The target was the DUF427 domain-containing protein from Sciscionella, and the binder was a nanobody.

Target sequence: MTIARLNGEVLAESSETLVLDGKHYFPRRSVRSGYFRPVRSDENGASHYAVTIDGNTTECAELYGKVPDPRLADHVLFSGPVEIED

Starting nanobody, numbered like the target sequentially along the chain shown: DVQLVESGGGLVHPGGSLRLSCAASGRNPFVLSMGWFRQAPGKDREFVAAINAVGGSTYYADSVQGRFTISRDNDKNSVYLQMNSLKPEDTAVYYCAASEDPKTRLRPEDVDYWGRGTQVTVSS

The two are predicted to dock like this:
Amino acid sequence: MTIARLNGEVLAESSETLVLDGKHYFPRRSVRSGYFRPVRSDENGASHYAVTIDGNTTECAELYGKVPDPRLADHVLFSGPVEIED
Amino acid sequence: DVQLVESGGGLVHPGGSLRLSCAASGRNPFVLSMGWFRQAPGKDREFVAAINAVGGSTYYADSVQGRFTISRDNDKNSVYLQMNSLKPEDTAVYYCAASEDPKTRLRPEDVDYWGRGTQVTVSS
Repeated sequence: MTIARLNGEVLAESSETLVLDGKHYFPRRSVRSGYFRPVRSDENGASHYAVTIDGNTTECAELYGKVPDPRLADHVLFSGPVEIED
Repeated sequence: DVQLVESGGGLVHPGGSLRLSCAASGRNPFVLSMGWFRQAPGKDREFVAAINAVGGSTYYADSVQGRFTISRDNDKNSVYLQMNSLKPEDTAVYYCAASEDPKTRLRPEDVDYWGRGTQVTVSS
């Protein structure tokens, strides 16, 4: 069971994360809470999102949509201050 | 997961106004691109307006430009269509549409969720 947590709040929890190069990619549907607003897209097909918790807005997630690697489709990679608990 | 529920349709005289609302229900923590399509009897469903999730850019079909305004609540998956100067040609079932692609212009192939539709009738 892998958990993504920010400031005590569980953002996602999954036993089916995809692990590539030491990074945990969560199935999009395993994201449990937060309001994720898109802030930009990159050339690799990921959309970058910020979440607001207790009035603090943090850019902390990449949602992979239509990307060349089908394993990453519909997966989220957390970054920045988000802690991953495996 | 996401279910779209339209409201605000009805019967109005030419030159009148209506405001359509669409709310997404169900659990989706990601802000969606949203918009409206319409289908008149005997015609194909056609694009009306969209507002994307990144930056809130708006897009309109030429036939409604300047008469219709799409808007949304910040940080919510609710969208509104203010329809002014309505014409008989605007008579159709209006469908809310949403996409998880945050920068789409809401092409039909990009739509992930469709609403059930609400009837708008412009008649004397």

No binding was measured in this work; both the structures and the effects described below were computed by a structure prediction model.

The variant V31R + V54I, tested against the starting design, was less likely to bind, by the model. In the starting design, the binder's Val31, in CDR1, packed against target Arg37 and Pro38 and made a backbone-to-backbone hydrogen bond with target Phe36. Val54, in CDR2, also lay against Pro38. The model did not settle on a reliable placement for the variant, so the contacts don't show which swap did the harm. Neither was kept.

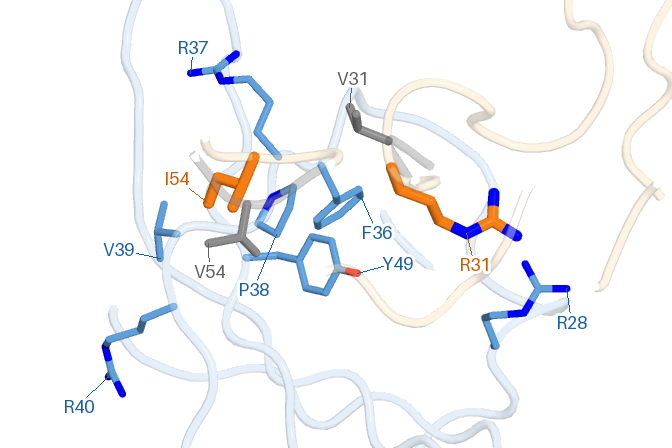
V31R and V54I laid onto the earlier design's pose, with the old side chains gray, the new ones orange and target residues, including Arg37 and Pro38, blue. These views use one predicted model apiece and draw its polar contacts as dashes; a bond that most other predictions lack is treated as absent in the text.

P29L + P102L + E109V was predicted to bind more weakly than the starting design, still the best design so far. Binder Pro29, in CDR1, had packed on target Val31 and Phe36 and shared a backbone-to-backbone hydrogen bond with Phe36, while Pro102, in CDR3, had rested on Pro38. Glu109, also in CDR3, only grazed target Lys66. Replacing it with uncharged Val may have given up a weak attraction to that Lys, but the variant's own pose was too uncertain to read, and the three swaps can't be separated.

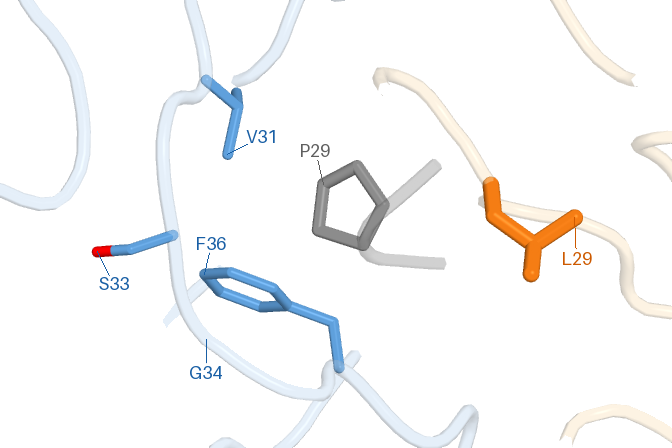
P29L laid onto the earlier design's pose, with target Val31, Ser33, Gly34 and Phe36.

P29A + F30Y + Y113F also underperformed the best design so far in silico. Phe30, in CDR1, had sat among target Arg28, Val31, Phe36 and Tyr49, a largely apolar and aromatic setting. Tyr keeps the ring but adds a polar hydroxyl, which may suit those neighbours less well. Ala29 offers less surface than Pro29, and Tyr113, in CDR3, had only a slight contact with Arg29 to lose. No trustworthy pose was available to apportion the effect.

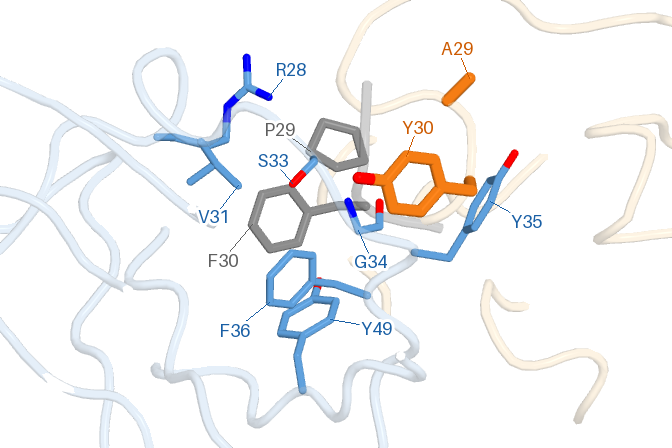
F30Y and P29A laid onto the earlier design's pose, with target residues including Val31, Phe36 and Tyr49.

P29V + V54A + D110G scored below the best design so far. The clearest loss on paper was at position 110, in CDR3, where binder Asp110 had formed a salt bridge with target Lys66; Gly has no charge with which to replace it. Ala54 is also smaller than the Val that had packed on Pro38. These are possible reasons only, since the model gave no dependable view of the new interface and the swaps came together.

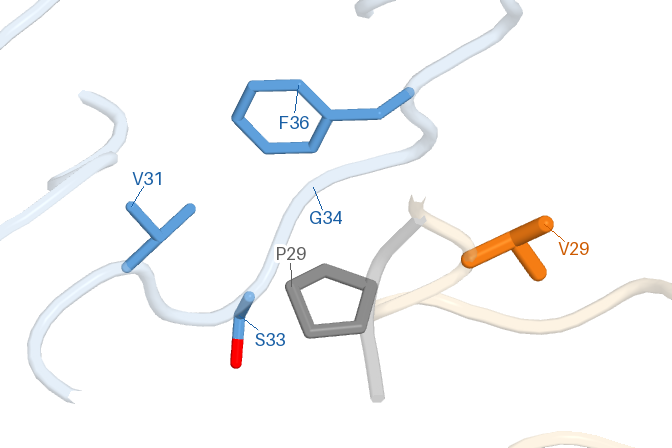
P29V, with target Val31, Ser33, Gly34 and Phe36.

V54I, this time as a single swap, was predicted to weaken binding relative to the best design so far. Ile is only slightly larger than Val and equally apolar, so it might have been expected to keep the packing on target Pro38. The variant's placement remained uncertain, and the known contacts don't explain the result.

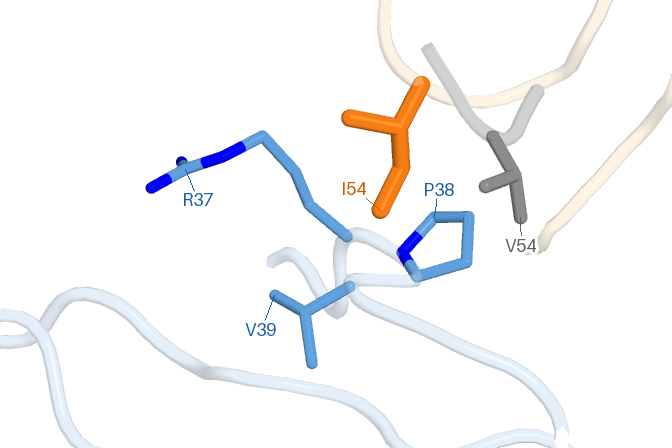
V54I laid onto the earlier design's pose, with target Arg37, Pro38 and Val39.

P29M + D101E + K103V was less likely to bind than the best design so far, by the model. Asp101, in CDR3, had no lasting contact with the target, and Glu preserves its charge. Lys103, in the same loop, had packed on target Ser41, where an apolar Val may be a poorer partner for the polar Ser. Met29 took the place of the Pro beside Val31 and Phe36. With no firm pose, the share of each swap stayed unknown.

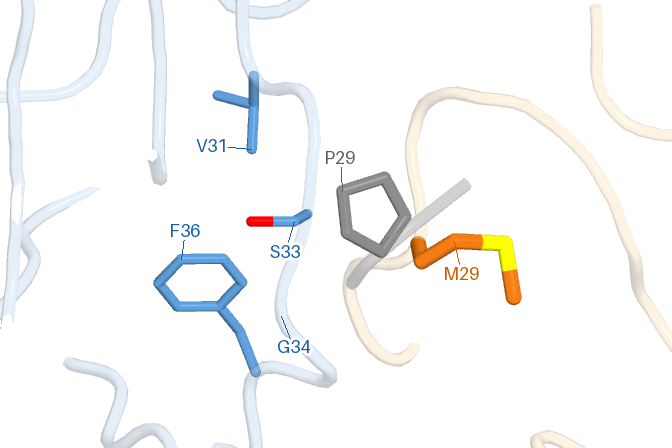
P29M, with target Val31, Ser33, Gly34 and Phe36.

Y113D alone fell below the best design so far in the model's ranking. Tyr113 had made only a marginal contact with target Arg29. A negative Asp near a positive Arg might look favourable, so charge doesn't account for the outcome, and the prediction gave no reliable new contacts that could.

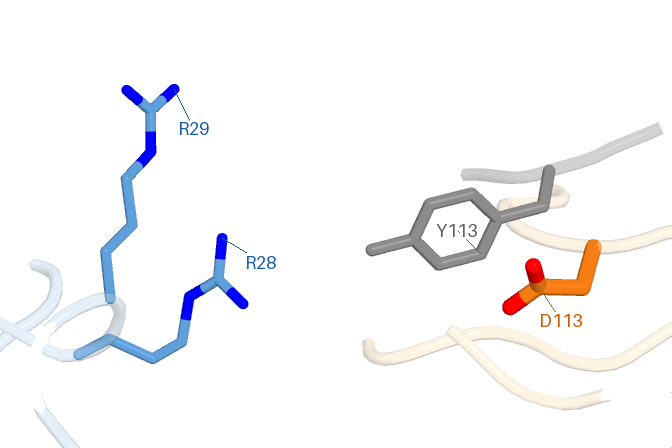
Y113D, with target Arg28 and Arg29.

A53L, another single swap, was predicted to bind more weakly than the best design so far. Binder Ala53, in CDR2, had packed on target Pro38. Leu is also apolar but considerably larger, and its extra bulk may not have been accommodated there. That remains an inference, because the variant had no well-defined pose.

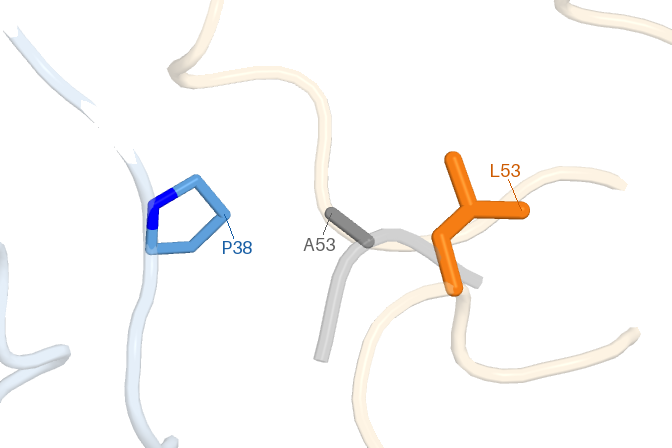
A53L, with target Pro38.

P29Q + V54I + K103N outperformed the best design so far in silico by a large margin, and all three swaps were carried forward. Gln29 kept the packing on target Val31 and Phe36 and the backbone-to-backbone hydrogen bond with Phe36, and added contacts with Ser33 and Gly34. Ile54 still packed on Pro38 and now reached Arg40, whereas Asn103 lost the steady contact that Lys103 had made with Ser41. Elsewhere, Phe30 gained packing on Val76 and Tyr113 a hydrogen bond to Arg28, while Glu100 no longer packed on Arg28. A polar Gln may suit the stretch around Ser33, but it was not tested alone. V54I had scored lower by itself in the starting design, so it doesn't readily explain the gain on its own.

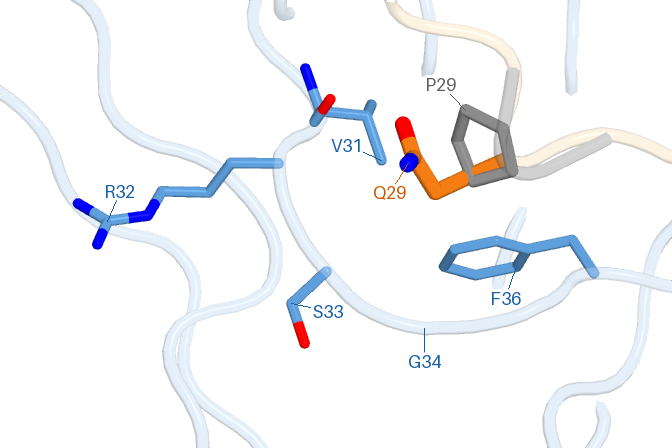
P29Q, with target Val31, Arg32, Ser33, Gly34 and Phe36.

A53G + I54Y + Y113R scored below the best design so far. Tyr54 gained contacts, packing on target Pro38, Val39 and Arg40 and hydrogen bonding to Ser41. Gly53, however, kept only a trace of the contact with Pro38. Arg113 replaced a Tyr that had hydrogen bonded to Arg28, and it put a positive charge close to Arg29. Repulsion there may have outweighed the additions at position 54, though the swaps were not separated. None was kept.

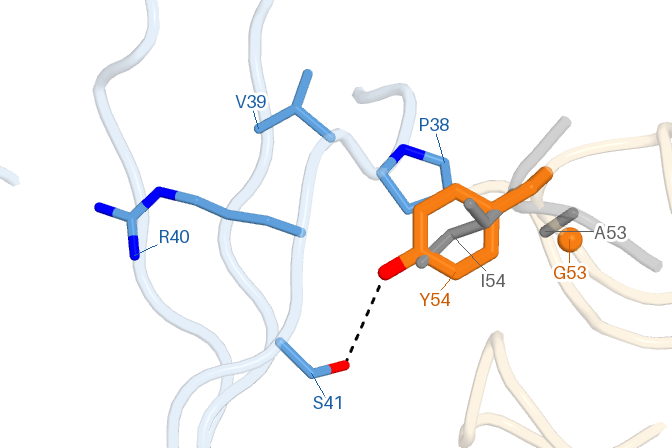
I54Y and A53G, with target Pro38, Val39, Arg40 and Ser41.

V31R + G55D was far more likely to bind than the best design so far, by the model, and both swaps were carried forward. Arg31 retained Val31's packing on target Tyr35, Arg37 and Pro38 and its backbone-to-backbone hydrogen bond with Phe36, even with its positive charge near that of Arg37. Position 55, in CDR2, had no steady target contact before or after. The binder's framework Asn77 gained packing on and a hydrogen bond to Tyr35, while Ala53 lost its packing on Pro38 and Tyr113 its hydrogen bond to Arg28. The added negative charge of Asp55 may help at a distance against an arginine-rich surface, but the contacts don't fully explain so large a gain, and neither swap was isolated here.

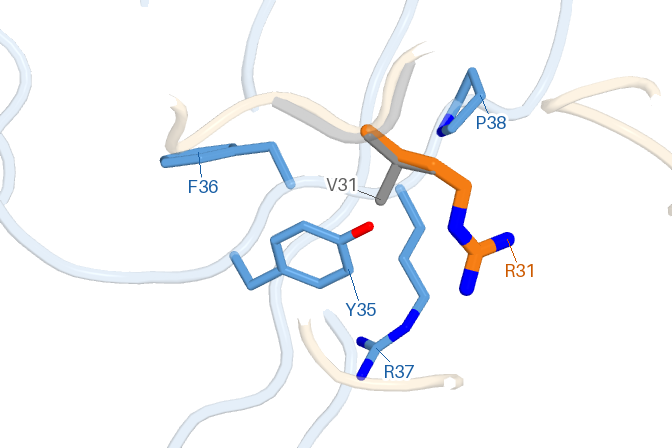
V31R, with target Tyr35, Phe36, Arg37 and Pro38.

N28L + F30Y was predicted to bind much more weakly than the best design so far. Phe30 had packed on target Arg28, Val31, Phe36, Tyr49, Leu63 and Val76; Tyr30 lost Val31 and Val76. Its polar hydroxyl may fit poorly among such apolar neighbours. Leu28 also lost Asn28's faint contact with Tyr35, and nearby Gln29 and Arg31 gave up some packing. The paired swaps leave the blame shared, and both were dropped.

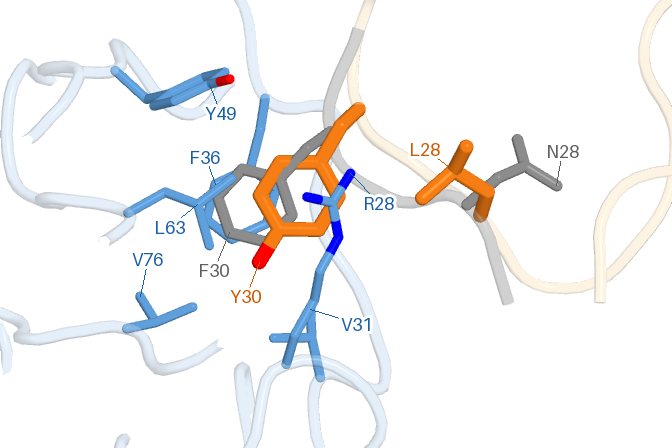
F30Y and N28L, with target residues including Val31, Phe36, Leu63 and Val76.

E100G, made alone, was predicted to strengthen binding relative to the best design so far, and it was carried forward. Glu100, in CDR3, had formed a salt bridge with target Arg28 but also sat near the like charge of Asp74. Gly100 only skimmed Tyr49. Removing the repulsion from Asp74 may have been worth more than the lost salt bridge. In addition, binder Arg27 gained a hydrogen bond from its backbone to Arg28 and packing on Arg29, though binder Asp1 now came close to Asp74.

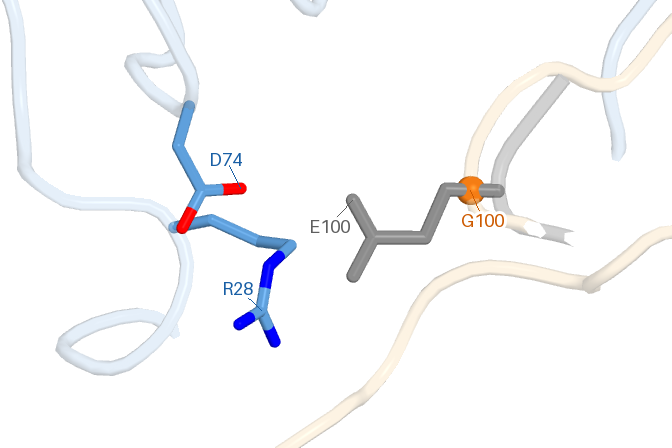
E100G, with target Arg28 and Asp74.

N28E + Q29W + I54T scored far below the best design so far, although several contacts looked sound. Glu28 exchanged Asn28's hydrogen bond to target Arg28 for a salt bridge, and Trp29 kept most of Gln29's packing and its backbone-to-backbone hydrogen bond with Phe36. Its side chain, however, now hydrogen bonded to the backbone of Val31 instead of Gly34. Thr54 lost Ile54's packing on Arg40. Binder Asp1 lost its salt bridge with Arg28, perhaps because Glu28 competed for the same positive charge. No single swap can be held responsible, and all were discarded.

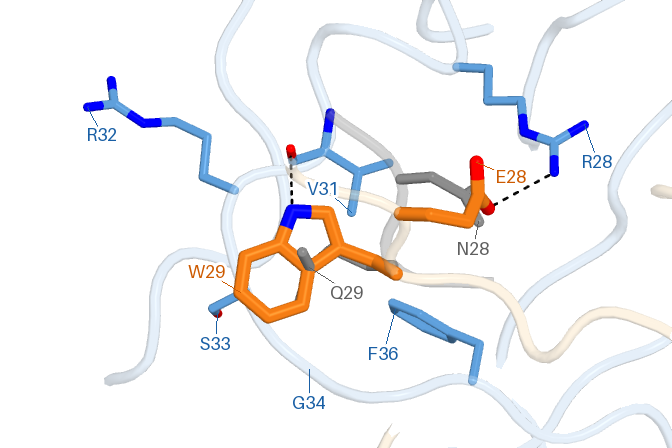
Q29W and N28E, with target residues including Arg28, Val31, Gly34 and Phe36.

G100T + N103L was much less likely to bind than the best design so far, by the model. Thr100 in fact gained contacts, with packing on target Leu63 and a hydrogen bond from its backbone to Ser47. Leu103 lost Asn103's slight touch on Ser41, which an apolar side chain may suit less well. Arg27 lost its packing on Arg29, and Ile54 its packing on Arg40. These losses seem small beside the predicted drop, so the contacts explain it only in part. Gly100 and Asn103 stayed.

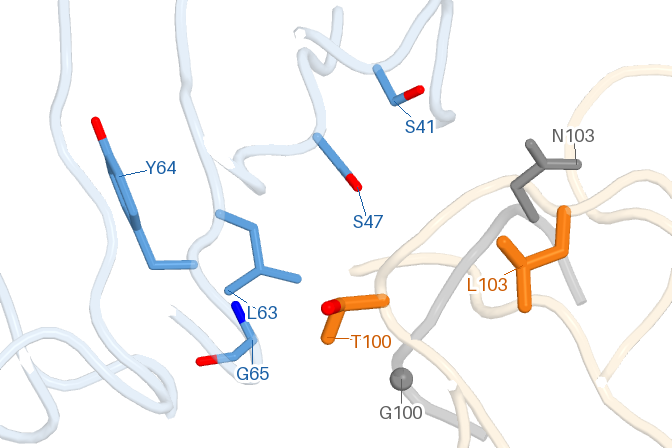
G100T and N103L, with target residues including Ser41, Ser47 and Leu63.

F30G + R31K + P102H substantially underperformed the best design so far in silico. Gly30 removed the aromatic ring that had packed on six target residues, from Arg28 to Val76, and this loss of apolar surface is a likely contributor. Lys31 kept the positive charge of Arg31, which had packed on and hydrogen bonded to Tyr35. His102 replaced the Pro that had packed on Pro38 and Ser47. The new pose was not resolved with any confidence, so the three effects can't be divided.

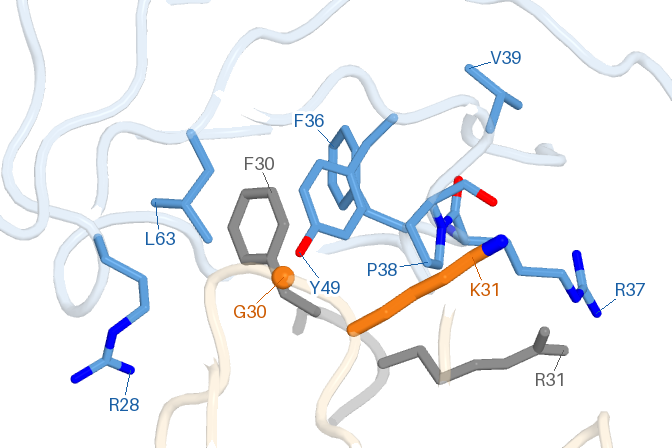
F30G and R31K laid onto the earlier design's pose, with target residues including Phe36, Arg37, Tyr49 and Leu63.

P102L, tested alone, was predicted to weaken binding greatly relative to the best design so far. Locally it seemed to gain: Leu102 kept the packing on target Pro38 and Ser47, added Arg40, and made a hydrogen bond from its backbone to Ser41. Elsewhere, binder Asp1 lost its salt bridge with Arg28, Arg31 its packing on Tyr35, and framework Asn74 its backbone hydrogen bond to Arg37. The lost attraction between opposite charges at Asp1 may have contributed, but why the swap disturbed such distant contacts is unclear.

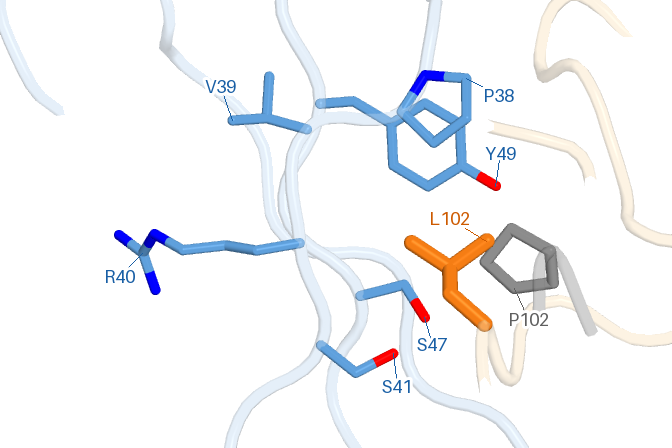
P102L, with target residues including Pro38, Arg40, Ser41 and Ser47.

The best design overall was therefore the one carrying P29Q + V31R + V54I + G55D + E100G + K103N, which scored far above the starting nanobody and had a confidently predicted interface.

Final design: DVQLVESGGGLVHPGGSLRLSCAASGRNQFRLSMGWFRQAPGKDREFVAAINAIDGSTYYADSVQGRFTISRDNDKNSVYLQMNSLKPEDTAVYYCAASGDPNTRLRPEDVDYWGRGTQVTVSS

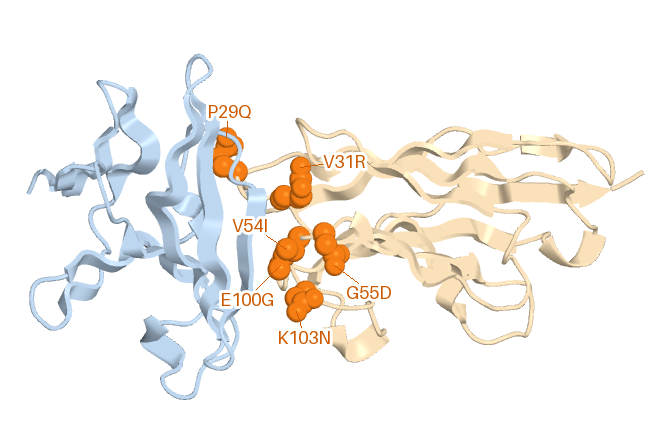
The whole final complex, with the target pale blue, the binder pale orange and the side chains that differ from the start shown as orange spheres.

For this target, the predictions favor a binder whose CDR1 carries much of the interface. Position 30 wants the apolar ring of Phe, packed among target Val31, Phe36, Tyr49, Leu63 and Val76; variants with Tyr or Gly there all lost, though always alongside other swaps. Position 29 appears to want polar Gln: variants with Ala, Val, Leu, Met or Trp scored lower, but none of these swaps, Gln included, was tested alone. Arg31 is favored in the final setting beside Tyr35 and Pro38, with the caution that V31R lost in its first pairing and won in its second.

In CDR2, an apolar side chain at position 54 fits against Pro38. Ile's benefit seems to depend on its surroundings, since it lost alone and was kept only as part of a group. Position 53 is best left as small Ala; Leu lost by itself, and Gly lost in company. In CDR3, Pro102 is worth keeping, as Leu alone was strongly disfavored, and Gly100 is preferred to Glu, whose negative charge lies near Asp74. Tyr113 also looks better left alone. At the framework edge, Asp1 and Asp75 supply negative charges that pair with target Arg28 and Arg37, though neither was varied. What to avoid, on this evidence, is a negative charge beside Asp74, added bulk at position 53, and any swap judged only by the contacts it gains locally, since several variants gained contacts and still scored far lower.